Reading replacements in a minibinder against holo-[acyl-carrier-protein] synthase

The target is holo-[acyl-carrier-protein] synthase from an Armatimonadota bacterium: MICGIGTDILEIERMRSFLERGQRFVDRLFTRREQELASGKGDAAAFFAGRFAAKEAIAKALGPPLGWHEVEILADYSGRPVAVLHGRAARAGEGARVLVSISHSRSHAVAMAVVERC

The starting design is a 75-residue minibinder: SIEEIGRELFREFIASLGVTEADVRAVMIDYIPLPEDEEYEETLIIIQIFYRKGGRIYYARLMKVVRRRRRRRRR

Computed backbone of the complex, before any changes:
Amino acid sequence: MICGIGTDILEIERMRSFLERGQRFVDRLFTRREQELASGKGDAAAFFAGRFAAKEAIAKALGPPLGWHEVEILADYSGRPVAVLHGRAARAGEGARVLVSISHSRSHAVAMAVVERC
Amino acid sequence: SIEEIGRELFREFIASLGVTEADVRAVMIDYIPLPEDEEYEETLIIIQIFYRKGGRIYYARLMKVVRRRRRRRRR
């Protein structure tokens, strides 16, 4: 049963401007594993904009504000985004399946999250 | 302090949404220090709120860079 849905959209150039401000922003918002995934992509700003939007979409779908590292957006074997929850976010998502999808235009990243409980 | 600026931004933000603190269901304010030169410091303030309006729950986000002149600690 679907019990939550969330969406978010972010300008890629806004993410790029924050990334250019240095590593502190990146470290605060993204885990080491997410950063490692970014290194294999062509445009880091687009990649991180997508992950940011996904974290925001998941927060909207689950309801409470969630810590940036409490929601990891990794990839499965086919490269599709997979949400991994930790700490308080894991407790909020207990007994649920969190599905996420990310898309990009030239200028924006958009994400959608669906929370499914059995 | 940066926390006082963050609280003022929060008050302005909810006012801009047409709600009061009583309508706020949940809030997170994050202070992210950005690299600066020796004279200035910058902080990215991210405010995320869930608020009630008209019987519904809404989400809103504010992201703002605040720049302040660095000050030495007095001894």
């Amino acid at each position: 049963m679907i019990c939550g849905i969330g969406t978010d959209i972010l300008e890629i150039e806004r993410m790029r401007s924050f990334l250019e401000r240095g590593q502190r922003f990146v470290d605060r918002l993204f885990t080491r594993r997410e950063q490692e995934l970014a290194s294999g992509k062509g445009d880091a700003a687009a990649f991180f904009a997508g992950r940011f939007a996904a974290k925001e979409a998941i927060a909207k779908a689950l309801g409470p504000p969630l810590g940036w590292h409490e929601v990891e957006i990794l990839a499965d074997y086919s490269g599709r985004p997979v949400a991994v929850l930790h700490g308080r976010a894991a407790r909020a998502g207990e007994g649920a399946r969190v599905l996420v999808s990310i898309s990009h235009s030239r200028s924006h990243a958009v994400a959608m999250a669906v929370v499914e409980r059995c | 302090s940066i926390e006082e600026i963050g609280r003022e931004l929060f008050r302005e933000f909810i006012a801009s949404l047409g709600v009061t603190e009583a309508d706020v269901r949940a809030v997170m304010i994050d202070y992210i220090p950005l690299p600066e030169d020796e004279e200035y410091e910058e902080t990215l303030i991210i405010i995320q709120i869930f608020y009630r309006k008209g019987g519904r729950i809404y989400y809103a986000r504010l992201m703002k860079v605040v720049r302040r002149r660095r000050r030495r600690r007095r001894r």

The site includes the target's helical residues Arg14, Phe18, Arg21, Phe25, Arg28, Phe52, Glu56, Lys60 and Trp68, Asp8 on a strand, and a loop spanning residues 63 to 67. The binder faces it with three strands. All structures and binding outcomes here are computed, not measured. Each mutant alters the binder and is compared with the parent sequence, meaning the best design so far.

What does E42N+V65W do to the starting design? Result: the mutant is predicted to bind worse. In the parent, binder Glu42 on the second strand forms a salt bridge with target Arg21, while Val65 on the third only grazes target Phe18 and Arg21. The mutant has no reliable modelled pose. Lost charge pairing or tryptophan's bulk could be responsible.

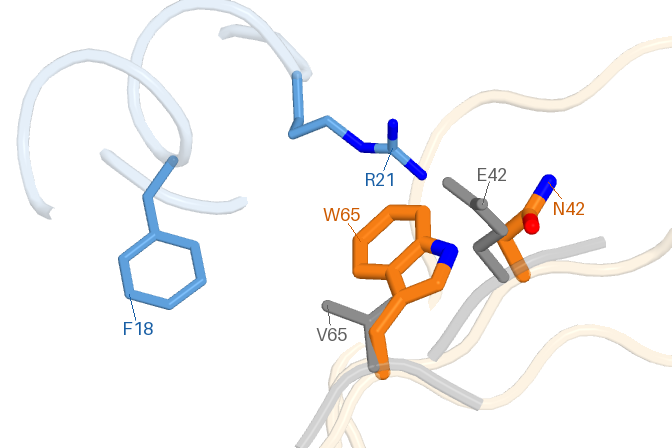
E42N+V65W near target Phe18 and Arg21, with old side chains gray, new ones orange and target residues blue. Throughout, dashed lines are the polar contacts of just the one model drawn; only those that persist from model to model count as bonds in the text.

How does M28F+F50L fare? Result: it is predicted to bind much worse. Binder Met28, on the first strand, lies against target Pro65 and Leu66, and Phe50, on the second, covers target Lys60, Gly63, Pro64 and Pro65. Both replacements reshape the surface facing this loop, and the mutant cannot be placed with confidence.

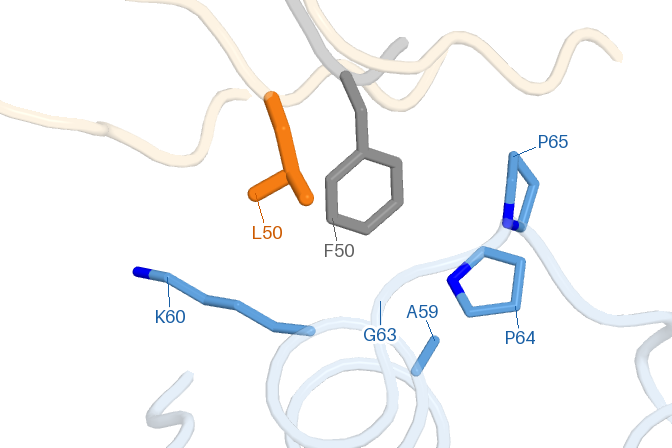
F50L beside target Lys60, Gly63, Pro64 and Pro65.

What about Y59D, on the third strand? Result: predicted binding is far worse. Binder Tyr59 hydrogen-bonds to target Glu56 and rests against Lys60. No dependable pose emerges, but aspartate plausibly fails by removing both the ring and the hydrogen-bond donor while bringing negative charge toward a glutamate.

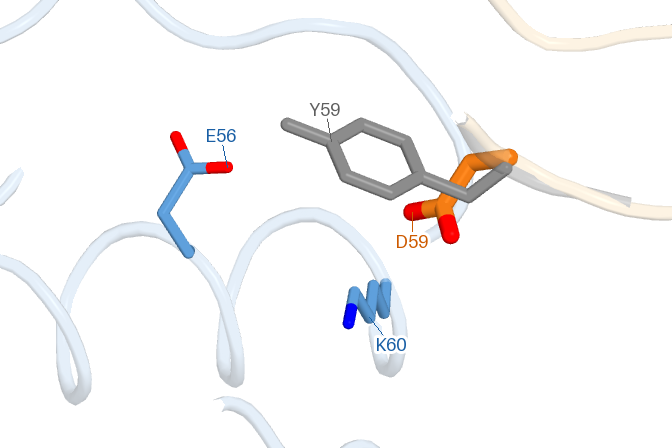
Y59D, laid onto the parent's pose, with target Glu56 and Lys60.

What happens with F50L alone? Result: this mutant is predicted to bind worse. Its pose is uncertain, though leucine offers less surface than the ring that covered the target loop. The loss is milder than with M28F included, suggesting that phenylalanine at binder position 28 carries its own cost.

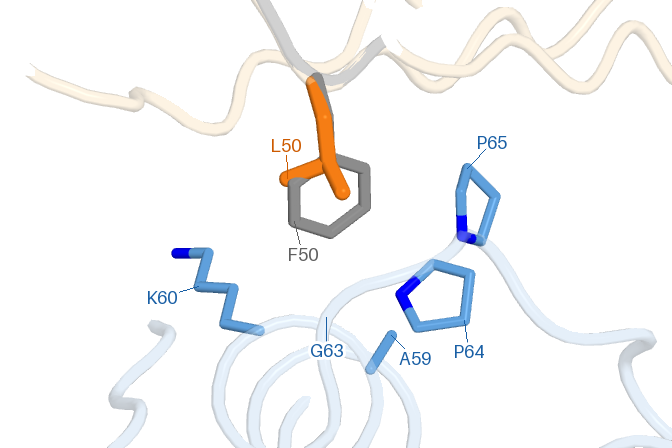
F50L with target Ala59, Lys60 and loop residues Gly63 to Pro65.

How does the first strand respond to D30L+I32K? Result: the pair is predicted to bind much worse. Binder Asp30 forms a salt bridge with target Arg28 and a hydrogen bond to Trp68, and binder Ile32 leans on Arg28. Leucine cannot make those polar bonds, and lysine may repel the arginine. With no credible pose, both explanations remain tentative.

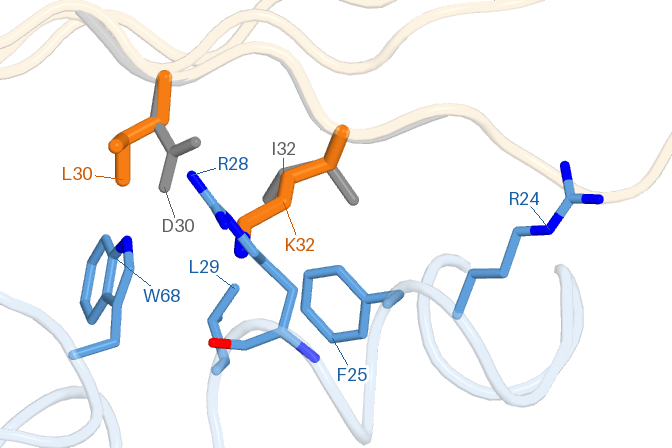
D30L+I32K, laid onto the parent's pose, near target Arg28 and Trp68.

What follows from P35R, farther along that strand? Result: the mutant is predicted to bind far better and becomes the parent sequence. Binder Pro35 packed against target Arg21, which the new arginine hardly reaches. The gains lie nearby: binder Ile32 and Leu34 now meet target Phe25, and binder Pro33 meets target Arg24. Removing proline's backbone constraint may let the strand settle against the helix.

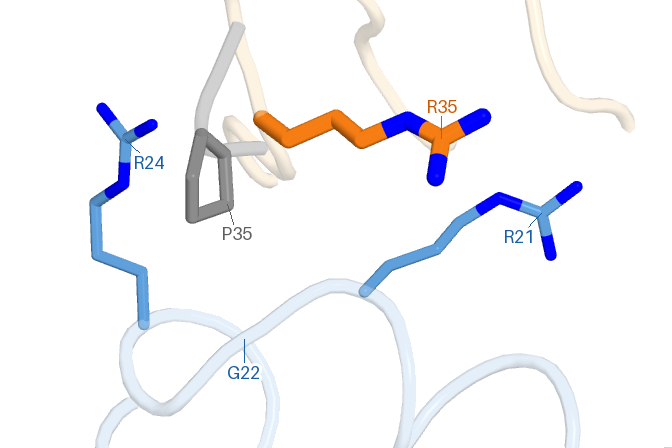
P35R beside target Arg21, Gly22 and Arg24.

What does the neighboring replacement L34Q do? Result: it is predicted to bind worse. Binder Leu34 touches target Arg21 and Phe25, whereas glutamine keeps only the Arg21 contact. A polar amide is probably a poorer partner for the aromatic ring than leucine's hydrocarbon branch.

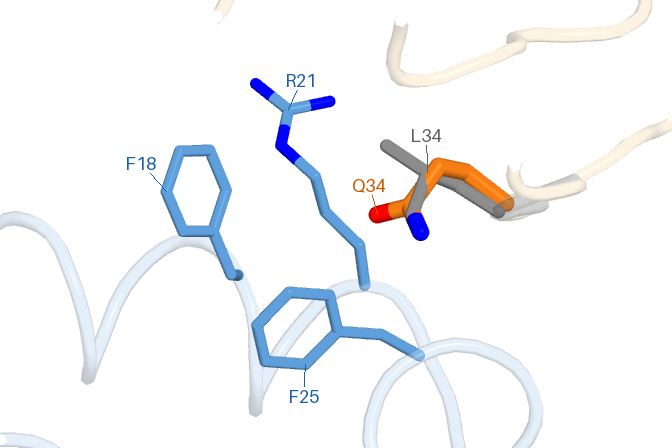
L34Q with target Phe18, Arg21 and Phe25.

And L44N, on the second strand? Result: a much worse binder is predicted. Binder Leu44 sits against target Phe18 and Phe25. The mutant lacks a trustworthy pose, but burying a polar amide against this oily patch would likely cost hydrogen bonds to water and give little back.

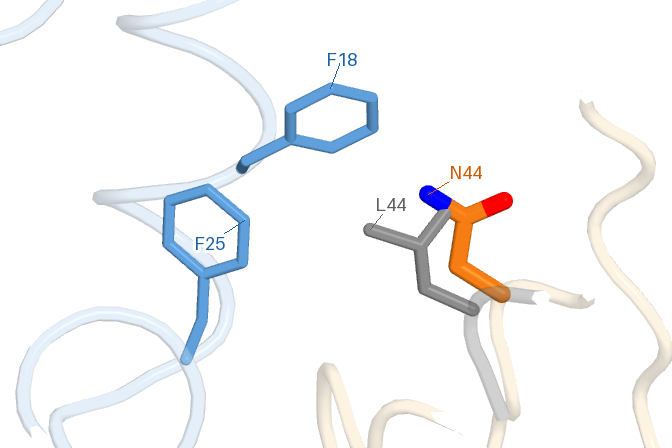
L44N, laid onto the parent's pose, near target Phe18 and Phe25.

How does F50L behave with Arg35 in place? Result: it is predicted to bind about as well, and is not kept. Leucine gives up the ring's broad loop contact and just brushes target Gly63. Binder Gln48 picks up target Pro65 as binder Ala26 loses it, and binder Asp30 loses its salt bridge to target Arg28. The same replacement hurt earlier, so this parent seems less dependent on the ring.

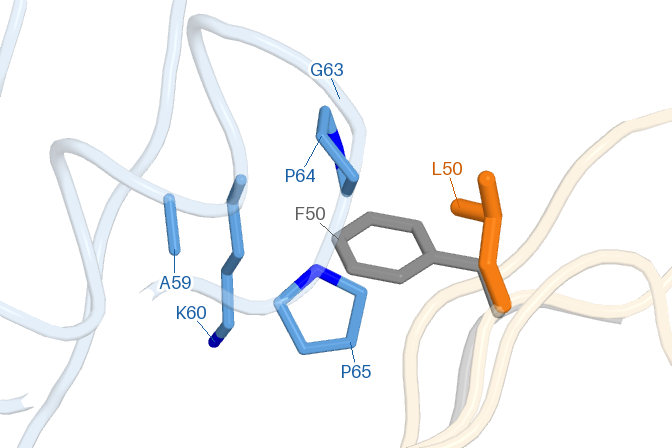
F50L near target Lys60 and the Gly63 to Pro65 stretch.

What comes of L34Y+Y59N? Result: the mutant is predicted to bind far worse. Tyrosine adds bulk where binder Leu34 meets target Arg21 and Phe25, while asparagine may be too short to inherit binder Tyr59's contacts with target Glu56 and Lys60. The pose is unresolved, and neither replacement can be singled out.

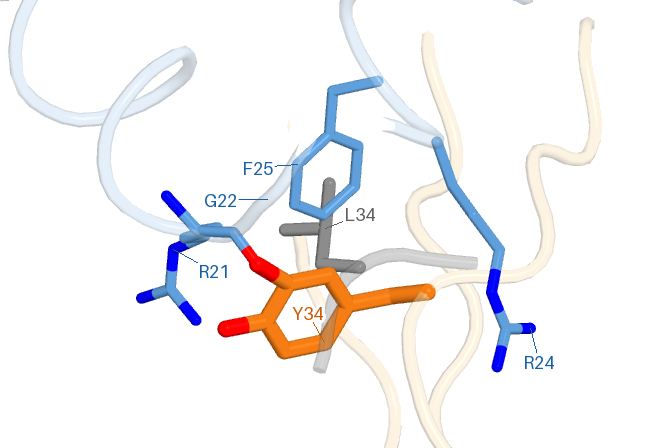
L34Y with target Arg21, Arg24 and Phe25.

How about I32F+R61L? Result: predicted binding is much worse. Binder Ile32 fits against target Phe25, Arg28 and Leu29. On the third strand, binder Arg61 forms salt bridges with target Asp8 and Glu56 and lies along Phe52. Leucine cannot pair with those acids, and phenylalanine may crowd position 32, though no firm pose is available to confirm either idea.

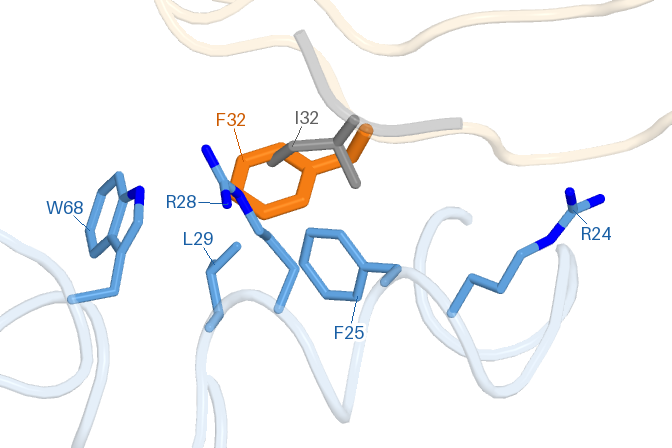
I32F, laid onto the parent's pose, near target Phe25, Arg28 and Leu29.

What does Q48R do on the second strand? Result: it is predicted to bind better and joins Arg35 in the parent sequence. Binder Gln48 hydrogen-bonded to target Glu56 and packed against Trp68. Arginine keeps the Trp68 contact, forms a salt bridge with Glu56 and hydrogen-bonds to the backbone of target Leu66. Its charge and reach apparently outweigh the loss of binder Asp30's salt bridge to target Arg28.

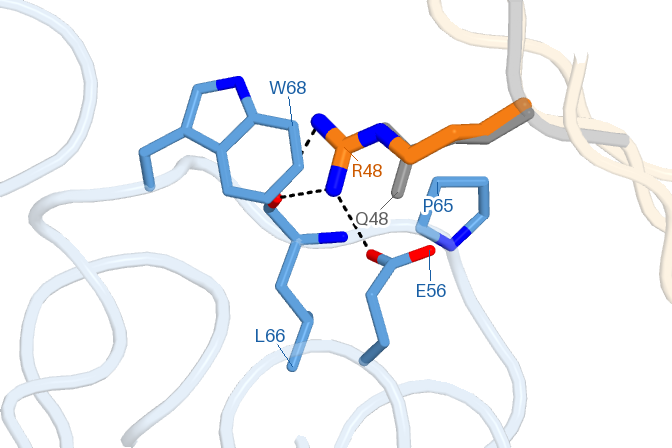
Q48R among target Glu56, Pro65, Leu66 and Trp68.

What if the same position then takes R48L? Result: the mutant is predicted to bind worse. Leucine scarcely reaches target Glu56 or Trp68 and makes none of arginine's polar bonds. Binder Met28 trades target Leu66 for Trp68, and binder Asp30 regains target Arg28 while binder Tyr31 loses its backbone hydrogen bond to that residue. Position 48 seems to need length and hydrogen-bond donors.

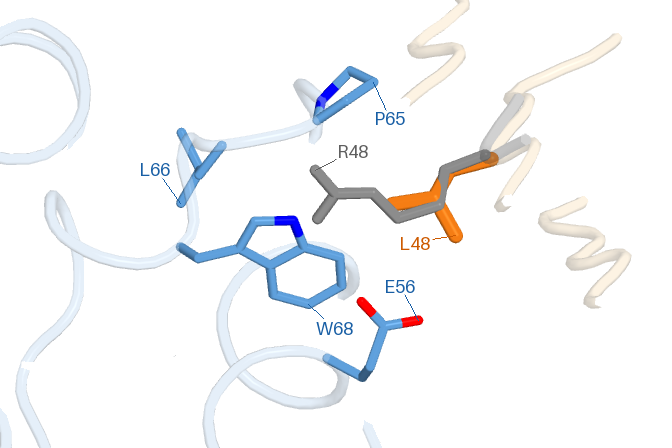
R48L with target Glu56, Leu66 and Trp68.

How does I32K+L34K compare? Result: it is predicted to bind far worse. Binder Ile32 and Leu34 both cover target Phe25, with Ile32 also meeting Arg28 and Leu29, and Leu34 meeting Arg21. The mutant's placement is uncertain. Lysines would put positive charge on a hydrophobic patch already bordered by arginines, a likely mismatch.

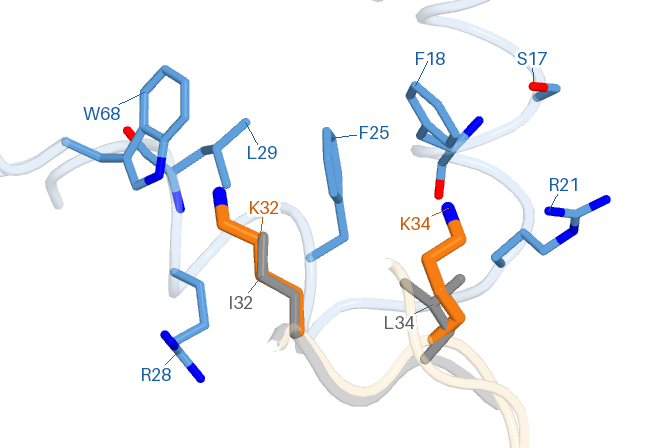
I32K+L34K, laid onto the parent's pose, near target Arg21, Phe25 and Arg28.

What is the effect of P33A+F50N? Result: the pair is predicted to bind better, and both replacements are carried forward. Binder Ala33 retains little of proline's contact with target Arg24. Binder Asn50 exchanges the ring's loop packing for a hydrogen bond to the backbone of target Gly63. Binder Tyr59 gains packing against target Glu56, Ala59 and Pro65, while binder Ala26 loses Pro65. The smaller residue at 50 may make room for the tyrosine, but neither replacement is tested alone.

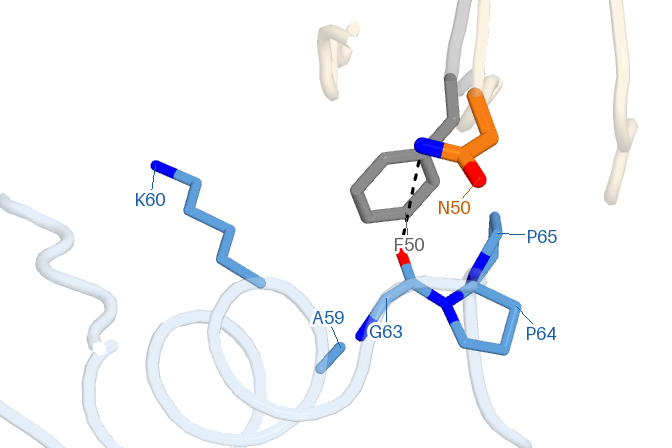
F50N beside target Ala59, Gly63 and Pro65.

What does I49V do on the second strand? Result: it is predicted to bind about the same, so the parent stays. Either side chain at binder position 49 only skims target Pro65, which probably explains why trimming it matters little. Binder Met63 also loses its packing against target Arg14, without evident cost.

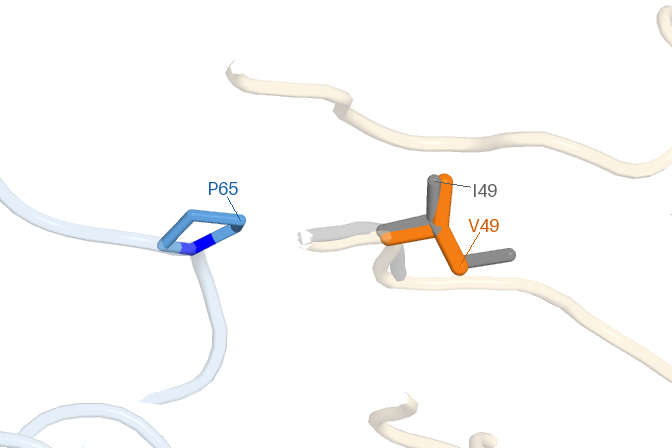
I49V near target Pro65.

What happens with D30S+I46V? Result: this mutant is predicted to bind worse. In the current parent, binder Asp30 again pairs with target Arg28 and hydrogen-bonds to Trp68. Serine keeps only packing against Trp68, which binder position 46 touches as either isoleucine or valine. Smaller packing contacts shift elsewhere. The lost polar bonds are a plausible cause, although the shorter valine could contribute.

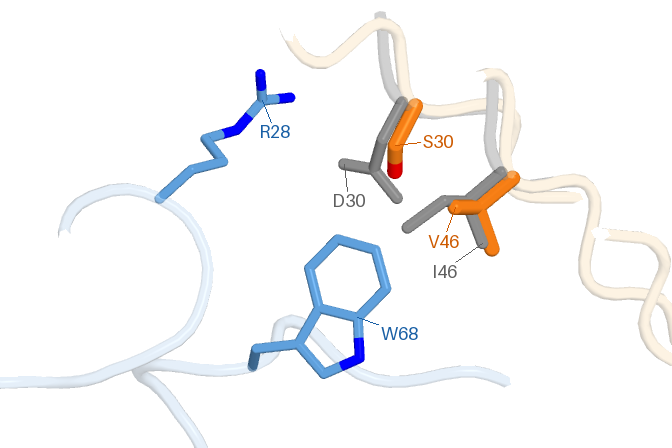
D30S+I46V with target Arg28 and Trp68.

How does L44Y fare? Result: it is predicted to bind worse. Binder Tyr44 meets target Phe18 and Phe25 just as leucine does, and binder Arg35 is no longer close to the like charge of target Arg21. These contacts do not explain the decline. Since asparagine also does poorly here, leucine's size and nonpolar character may both matter.

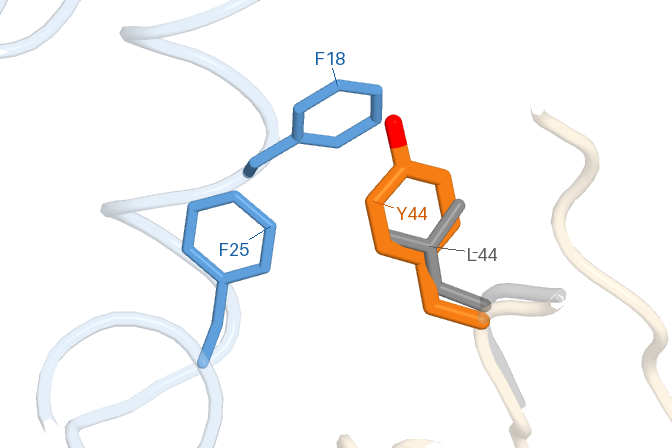
L44Y against target Phe18 and Phe25.

The best design overall carries P33A+P35R+Q48R+F50N. It has a confidently modelled interface and is predicted to bind far better than the start: SIEEIGRELFREFIASLGVTEADVRAVMIDYIALREDEEYEETLIIIRINYRKGGRIYYARLMKVVRRRRRRRRR

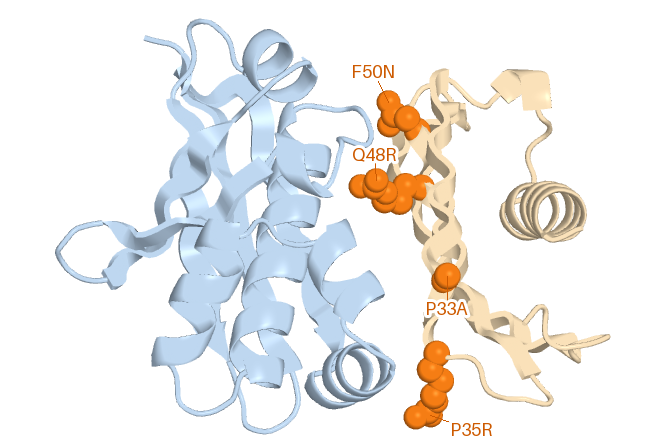
The whole final complex, with the target pale blue, the binder pale orange and side chains that differ from the start as orange spheres.

For the target's Phe18 and Phe25 patch, the predictions favor branched hydrophobic binder residues: Ile32, Leu34 and Leu44. They also favor arginine over proline at binder position 35, perhaps for backbone freedom, since the final Arg35 makes a backbone-to-backbone hydrogen bond with target Arg21 despite their like charges.

Around target Glu56, the predictions favor long hydrogen-bond donors at binder positions 48, 59 and 61: arginine, tyrosine and arginine, the last also pairing with target Asp8. Binder Asp30 and Glu42 complement target Arg28 and Arg21, although the evidence for keeping them and Arg61 comes from paired replacements. At the target loop, the favored combination has binder Met28 for packing and Asn50 for a backbone hydrogen bond, the latter supported only together with Ala33.

The predictions argue against polar residues or lysines on the aromatic patch, tyrosine at binder position 44, leucine at 48, and short polar substitutes for binder Tyr59.